# Shaping an antibody against a 2Fe-2S ferredoxin

The target is a 2Fe-2S ferredoxin from Roseobacteraceae: MPLIKFVEADGKETEAEVSVGGTVMQAAIDVGVAGIIAECGGSCACGTCHCYIDAPWREKLTPARDNEVGMLEFVIDPATESRLSCQLTVDESMDGMIVRVPDTQT

The starting antibody Fv, with heavy (H:) and light (L:) chains each numbered sequentially: VH: QITLKESGPTLVKPTQTLTLTCTFSGFSLSDDMIVISWIRQPPGKALEWLASILSEKLKANNPSLKSRLTVTKDTSKNQVVLTMTNMDPVDTATYYCARRELDEDQGIPDHIWGQGTLVTVSS VL: DIQMTQSPSSLSTSVGDRVTITCRASTDIDYYAAWYQQKPGKAPKLLIYAADNLESGVASRFSGSGSGTDFTFTISSLQPEDVATYFCQQYWSAPRTFGQGTKLEIK

Modelled complex:
């Protein structure tokens, strides 16, 4: 199972083993990452599953679909590396991927 | 069919607060996947995005103007209102409202625009 | 903020000529580039979205291409009604930003 590393704004690191086909958001919730709130439960409607994916991992991801790109306009502290973790479906290429958690979602 | 119209003062004095209203016809603002944006254009200059609103909890302001801008949505009147505080002569511009949809199959940016309203900020 | 650098700033050419305008993003914006036409005293009109998709009701002589950082807008055969200013825009990341525009005139 791919291993995802969450890095919170204070530097806290949490690793999660995720089944292929699971989401990064659900992995964060399952291991108790505080900065991933997911108010809408992953419906791509609230922006509280916001995270940052840096290079080289960003280039490996399936590009954000149009609804994700539109919702990213409304997240706190948006950046070019911003993604919605509910839209990141885990595959084998993501083993070891680092997910930076924003300082706040509100 | 779908139309947007900006309304408000055309002349504002420095330090005053500008309030602009975008009024819609041909669709309901209560649809939860409609984004309304405010964009301005100083004479002879590039367009500048100011703010967007999807709902009262989902708003975005241009960070360069964040503390000056408030955007609100009144679904009962089919209106979106922009308030911009502490106006300055450099804020003289044509102000547009525009609409787009947050839809899985449509990565279309703002594609329905109002005619715009020129706001002059002068003593 | 993502800068959109547009070239040329102005262009004067003849009816029937091929027109090419370019836009460079300061970072990778995937395909989230759009092109607008603006005539004097009028609102911008969307022509091209997602780099190469023609907006509904837009003439087929308009086209776009590119991805990543380099984008191109083309008018295959310039018509008199195409006299306008053309802008590119990125809509990958907020704040959404526009190019400075290209003023197109007919000789």
């Amino acid at each position: 199972m791919p291993l995802i590393k969450f890095v919170e704004a204070d530097g806290k690191e949490t690793e999660a083993e995720v089944s292929v086909g699971g989401t990064v958001m659900q992995a964060a919730i399952d291991v108790g990452v505080a900065g991933i709130i997911a108010e809408c439960g992953g419906s791509c409607a609230c922006g509280t599953c916001h995270c940052y994916i840096d290079a080289p991992w960003r280039e490996k991801l399936t590009p954000a679909r149009d609804n994700e790109v539109g919702m990213l306009e409304f997240v706190i502290d948006p950046a070019t590396e911003s993604r919605l973790s509910c839209q990141l479906t885990v595959d084998e290429s993501m083993d070891g991927m680092i997910v930076r958690v924003p300082d706040t979602q509100t | 069919q779908i139309t947007l119209k900006e309304s408000g003062p055309t002349l504002v004095k420095p330090t005053q607060t500008l309030t602009l209203t975008c009024t819609f016809s041909g669709f309901s603002l209560s649809d939860d996947m409609i984004v309304i944006s405010w964009i301005r254009q100083p004479p002879g200059k590039a367009l500048e995005w100011l703010a967007s609103i999807l709902s009262e909890k989902l708003k975005a302001n241009n960070p360069s103007l964040k503390s000056r801008l408030t955007v609100t949505k009144d679904t009962s009147k089919n209106q979106v209102v922009l308030t911009m505080t502490n106006m300055d002569p450099v804020d003289t511009a044509t102000y547009y409202c525009a609409r787009r949809e947050l839809d899985e199959d449509q990565g279309i940016p703002d594609h329905i625009w109002g005619q715009g309203t020129l706001v002059t900020v002068s003593s | 903020d993502i800068q959109m650098t547009q070239s040329p700033s102005s262009l004067s050419t003849s009816v029937g000529d091929r027109v090419t305008i370019t836009c460079r993003a300061s970072t990778d914006i995937d395909y989230y580039a759009a092109w607008y036409q603006q005539k004097p005293g009028k609102a911008p009109k969307l022509l091209i979205y997602a780099a190469d998709n023609l907006e509904s009701g837009v003439a087929s002589r308009f086209s776009g291409s590119g991805s990543g950082t380099d984008f191109t807008f083309t008018i295959s055969s310039l018509q008199p009604e195409d006299v306008a200013t053309y802008f590119c825009q990125q809509y990958w990341s907020a704040p959404r930003t526009f190019g400075q525009g290209t003023k197109l005139e007919i000789k």

All structures and binding outcomes here are computed predictions, not measurements.

## The CDR-L3 contact with Val69

What happens when L:Trp92Phe puts a smaller aromatic ring in CDR-L3? The variant scores above the start and becomes the current lead. The tryptophan rests against the target's Ala64 and Val69, whereas phenylalanine only grazes Val69. Reduced contact does not explain the gain, though the smaller ring may be easier to accommodate.

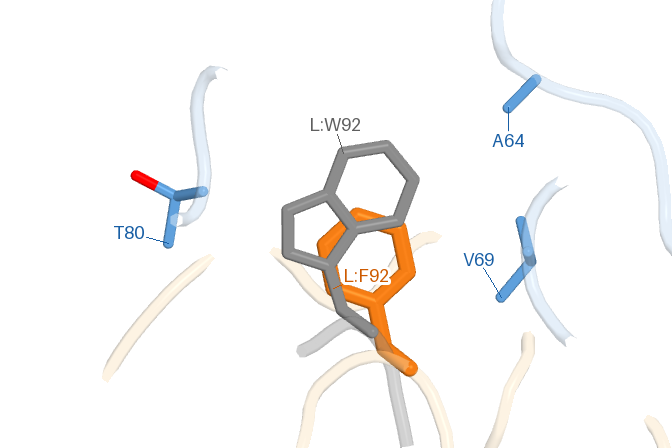
L:Trp92Phe near Ala64, Val69 and Thr80, with the old side chain gray, the new one orange and target residues blue. Each close-up shows one of several predicted models, with close polar atoms joined by dashes; the text follows the consensus of the predictions, so the two can differ.

## The heavy chain around Gly70 and Phe74

Does H:Ile53Met, which trades a branched side chain in CDR-H2 for a flexible one, make a difference? It scores about level with the current lead and is not kept. Either residue only brushes the target's Phe74, so the position seems peripheral.

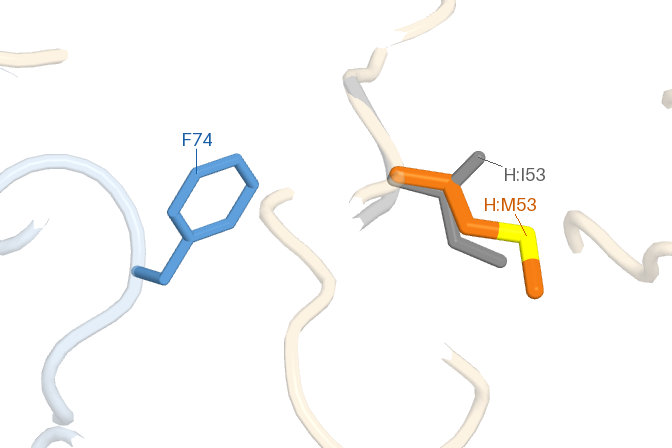
H:Ile53Met beside the target's Phe74.

How does H:Leu58Tyr fare, further along that loop? It is inferior by the score, so leucine stays. Leucine lies against the target's Met71 and Phe74; tyrosine keeps Phe74 but exchanges Met71 for Cys46. An aliphatic side chain may suit this greasy patch better than a rigid ring with a polar tip.

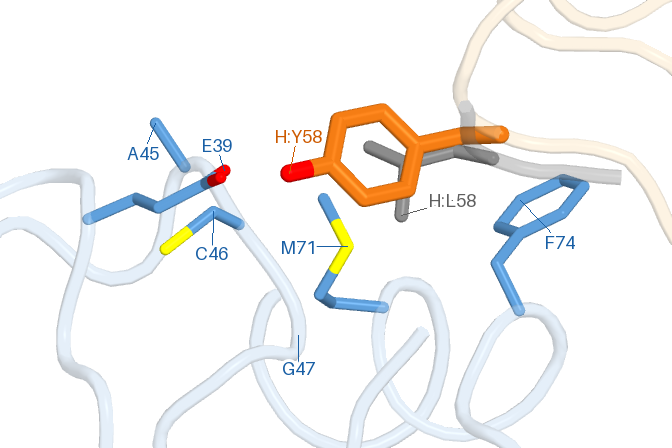
H:Leu58Tyr with target residues including Cys46, Met71 and Phe74.

What does H:Leu102Ser do in CDR-H3? It scores below the current lead and is dropped. Leucine covers the target's Gly70, while serine hardly reaches Asn67. Glycine leaves the helix surface exposed, and a short, polar serine probably covers it poorly.

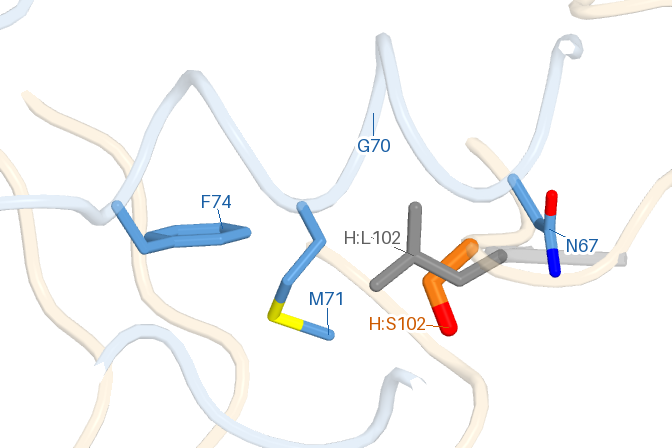
H:Leu102Ser near the target's Asn67, Gly70, Met71 and Phe74.

Back in CDR-H2, what follows from H:Ala60Arg? The design scores far below the current lead. Alanine nestles against the target's Glu73 and Phe74, but with arginine the complex cannot be placed reliably. Although arginine could in principle pair with glutamate, there may be no room for it.

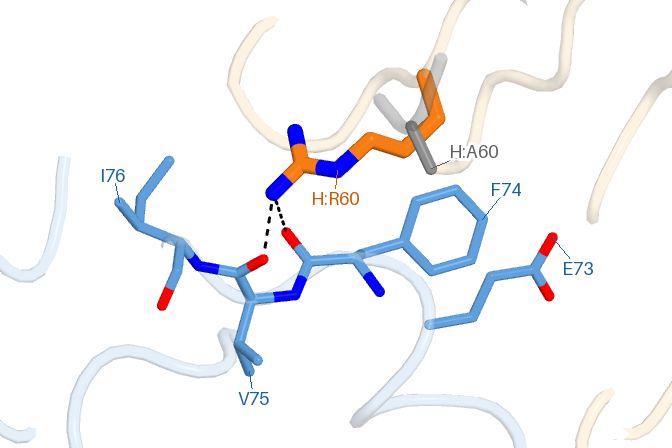
H:Ala60Arg with the target's Glu73, Phe74, Val75 and Ile76.

What if H:Leu54Val shortens a hydrophobic side chain in the same loop? By the score it is inferior, and leucine is retained. Both residues meet the target's Phe74, but the variant loses the contact between H:Ala60 and the target's Glu73. The shorter side chain may change how the loop sits.

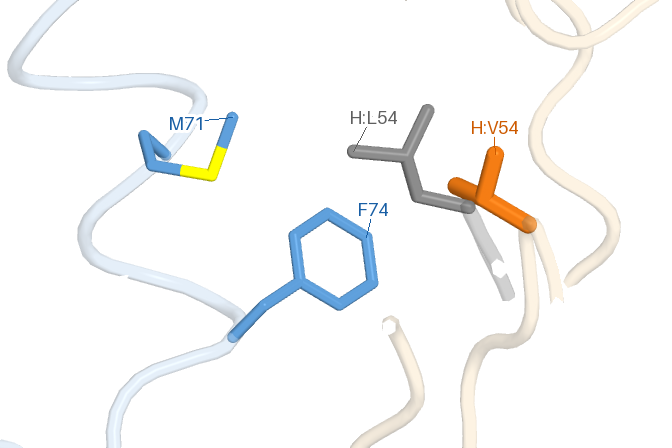
H:Leu54Val near the target's Met71 and Phe74.

How does an uncharged replacement, H:Ala60Leu, compare with the alanine? It is far inferior by the score. Alanine's fit against the target's Glu73 and Phe74 again gives way to an uncertain binding arrangement. Since leucine and arginine both fare badly, size is a likelier cause than charge, and alanine remains.

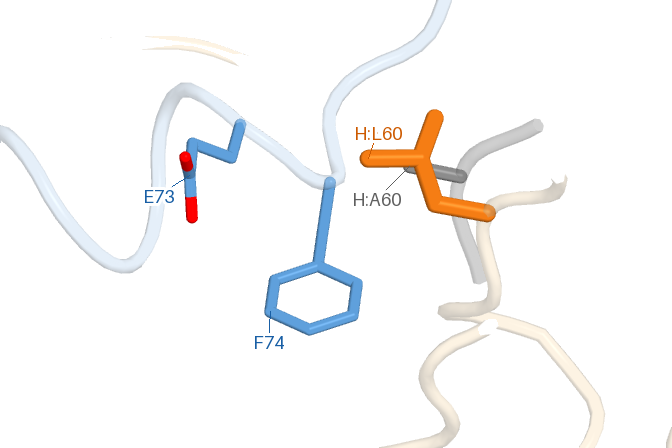
H:Ala60Leu beside the target's Glu73 and Phe74.

## The loops facing Asp66 and Thr80

What comes of adding a side chain in CDR-H3 with H:Gly107Tyr? This step scores far above the current lead and replaces it. Glycine only skims the target's Asp66. Tyrosine makes a backbone hydrogen bond to that residue and lies across Asp66, Val69 and Gly70, suggesting that a broad ring suits this face of the helix.

The neighbours adjust too. H:Arg100 gains a hydrogen bond to the target's Gly70 backbone and L:Tyr31 settles against Asp66, while H:Leu102 loses contact with Gly70 and H:Glu104 with Asn67.

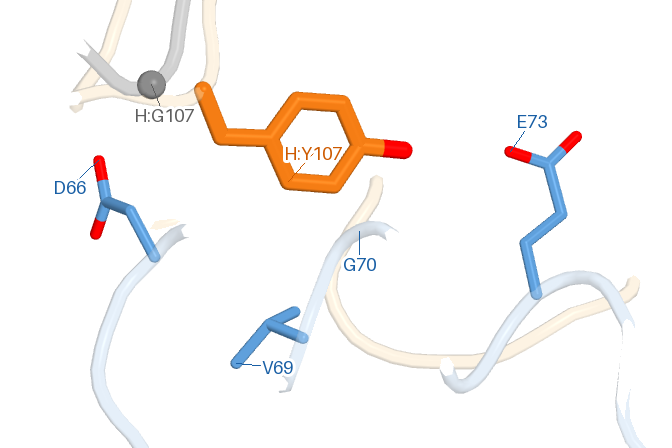
H:Gly107Tyr with the target's Asp66, Val69, Gly70 and Glu73.

And what does a large ring do in CDR-L3, with L:Ser93Trp? It scores below the current lead and is set aside. Serine contacts the target's Thr80, and tryptophan adds Pro78 and Ala79, while L:Phe92 gains Val69. However, H:Leu58 loses Met71 and the framework residue L:Ile2 loses Thr80, so the wider reach may come at the cost of the existing fit.

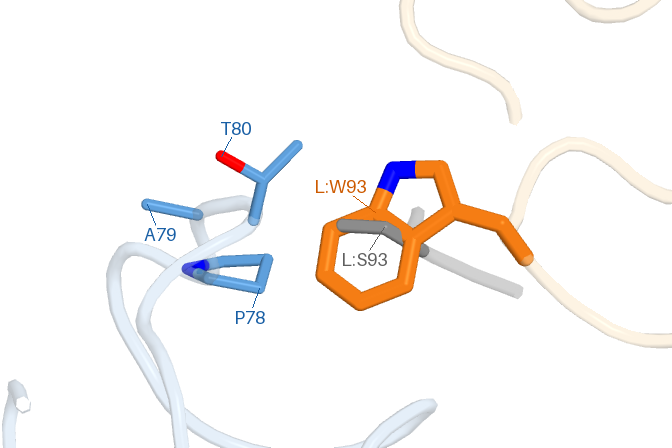
L:Ser93Trp near the target's Pro78, Ala79 and Thr80.

Where does L:Tyr31Asn, in CDR-L1, leave the design? The score is essentially unchanged, and the current lead keeps its tyrosine. That ring leans on the target's Asp66 and hydrogen-bonds to it, whereas asparagine makes no lasting contact. The interaction seems dispensable, perhaps because L:Tyr32 and H:Tyr107 also engage Asp66.

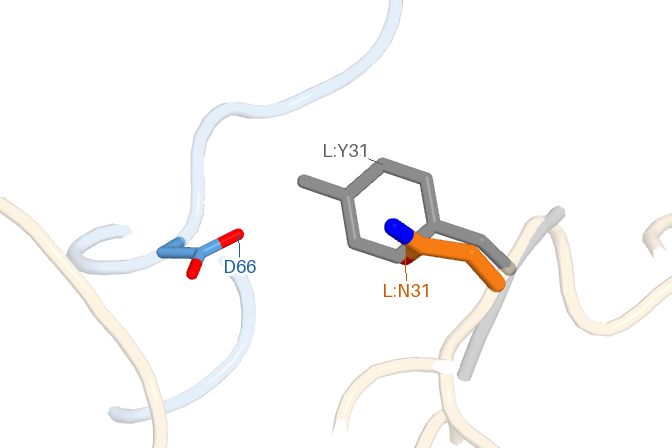
L:Tyr31Asn beside the target's Asp66.

## The heavy chain along the target helix

What is the effect of H:Ser52Met in CDR-H2? The variant is inferior by the score and is not carried forward. Serine hydrogen-bonds to the target's Glu73 and touches Phe74; methionine touches both without the bond.

Elsewhere, H:Lys57 gains a salt bridge to the target's Glu39, H:Leu58 reaches Cys46 and L:Phe92 meets Val69. Yet H:Ala60 loses Glu73, and the hydrogen bonds from H:Arg100 to Gly70 and H:Tyr107 to Asp66 disappear. The longer side chain probably shifts the antibody on the helix.

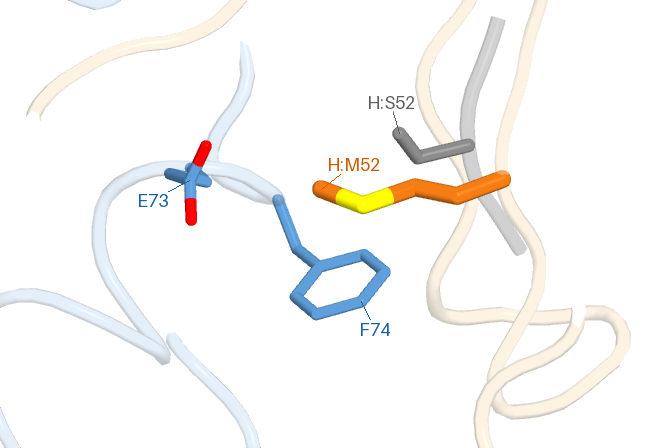
H:Ser52Met with the target's Glu73 and Phe74.

How does CDR-H1 respond to H:Val35Tyr? The edit scores below the current lead, so valine stays. Both side chains contact the target's Phe74. H:Leu102 picks up Asn67 and Gly70, but L:Tyr31 no longer rests against Asp66. The ring finds no new partner of its own, and the contacts do not clearly explain the decline.

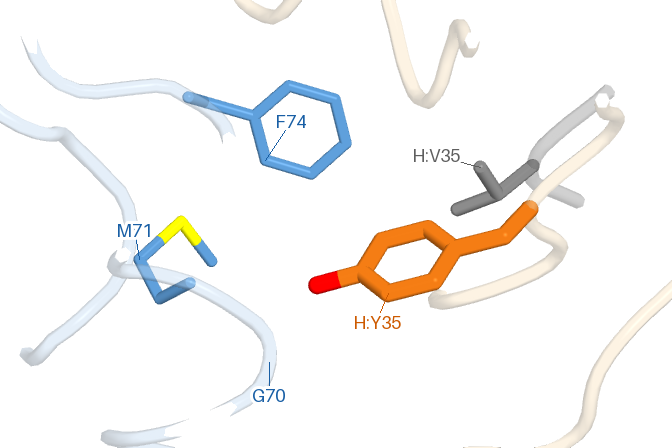
H:Val35Tyr near the target's Gly70, Met71 and Phe74.

What happens if H:Tyr107Met swaps the CDR-H3 ring for a flexible chain? The result falls far below the current lead in score, and tyrosine is kept. Methionine holds only the target's Gly70, giving up Val69 and Asp66, backbone hydrogen bond included. H:Leu102 regains Gly70, but H:Arg100 loses its bond there and L:Tyr31 its packing against Asp66. The ring appears to organize its neighbours in a way that neither glycine nor methionine does.

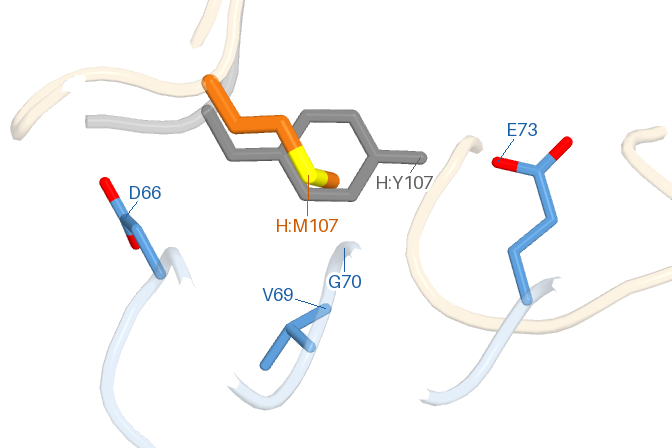
H:Tyr107Met with the target's Asp66, Val69, Gly70 and Glu73.

What about H:Ser52Tyr, which keeps a hydroxyl but mounts it on a ring? It is far inferior by the score and is discarded. Serine bonds to the target's Glu73 beside Phe74, whereas tyrosine yields no dependable model of the complex. Together with the methionine result, this suggests a cramped site.

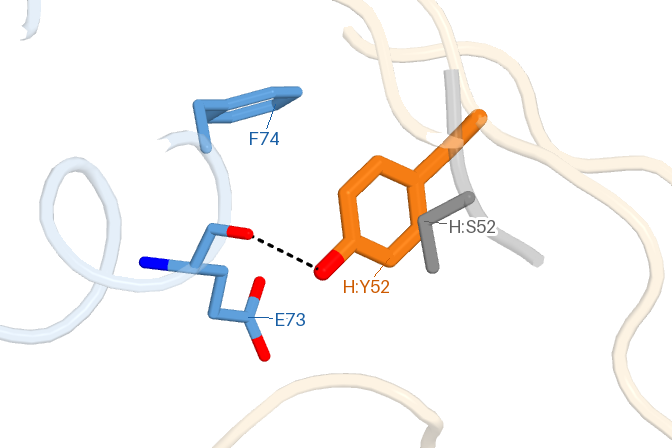
H:Ser52Tyr beside the target's Glu73 and Phe74.

## CDR-L1 and the stretch from Pro63 to Val69

How does the design take L:Tyr32Asn? It scores below the current lead, which stands. Tyrosine hydrogen-bonds to the target's Asp66 and presses against Asp66 and Val69, while asparagine only grazes Ala64 and Val69.

The loop seems to shift: L:Asp30 gains contact with the target's Pro63 and a salt bridge to Arg65, and L:Tyr31 leaves Asp66 for Arg65. H:Arg100 also loses its bond to Gly70. The new contacts apparently do not compensate for those lost on the helix.

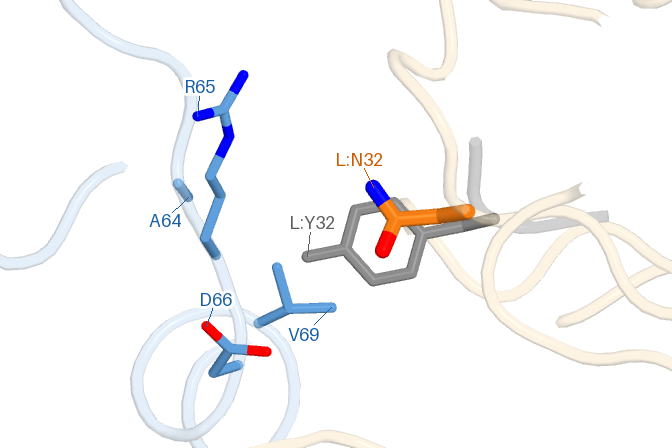
L:Tyr32Asn near the target's Ala64, Arg65, Asp66 and Val69.

What does L:Asp30Tyr bring by replacing a charge with a ring? It is superior by the score and becomes the current lead. Aspartate scarcely reaches the target's Pro63, whereas tyrosine rests against it, and L:Phe92 gains contact with Val69. Aromatic rings often stack well on proline, which plausibly accounts for the gain.

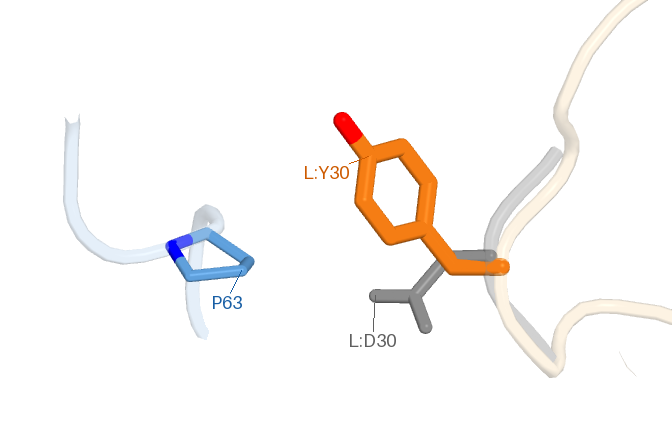
L:Asp30Tyr beside the target's Pro63.

## The whole interface

The best design carries L:Trp92Phe/H:Gly107Tyr/L:Asp30Tyr. It scores far above the start, and its interface is predicted with confidence.

Its sequence is: VH: QITLKESGPTLVKPTQTLTLTCTFSGFSLSDDMIVISWIRQPPGKALEWLASILSEKLKANNPSLKSRLTVTKDTSKNQVVLTMTNMDPVDTATYYCARRELDEDQYIPDHIWGQGTLVTVSS VL: DIQMTQSPSSLSTSVGDRVTITCRASTDIYYYAAWYQQKPGKAPKLLIYAADNLESGVASRFSGSGSGTDFTFTISSLQPEDVATYFCQQYFSAPRTFGQGTKLEIK

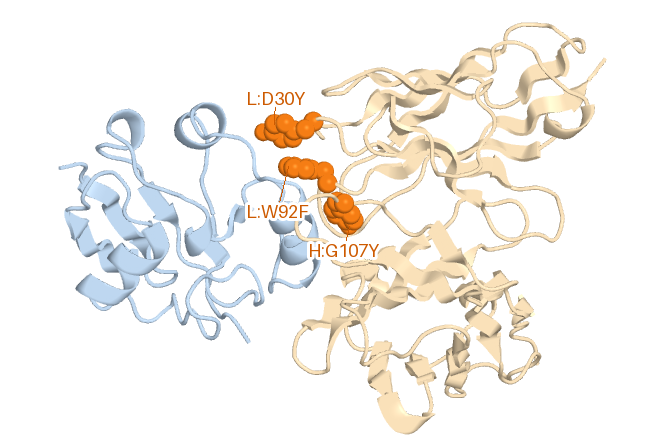
The final complex, with the target pale blue, the binder pale orange and side chains that differ from the start as orange spheres.

The predictions favor a binder that covers the target's helix from Asp66 to Phe74. Near Asp66 and Val69 they favor aromatic side chains, above all H:Tyr107, along with L:Tyr32 and phenylalanine rather than tryptophan at L:92. L:Tyr30 extends the interface to Pro63, while L:Tyr31 appears less important.

The target's Glu73 is modelled with salt bridges from H:Arg100 and L:Arg96, neither of which was edited, and a hydrogen bond from H:Ser52. Around Gly70, Met71 and Phe74, the predictions prefer the aliphatic H:Val35, H:Leu54, H:Leu58 and H:Leu102 to the replacements tried.

They most strongly disfavor bulk in place of the small H:Ser52 and H:Ala60, and loss of the ring at H:107. The large rings tried at H:35, H:58 and L:93 are also disfavored, even when they bring new contacts.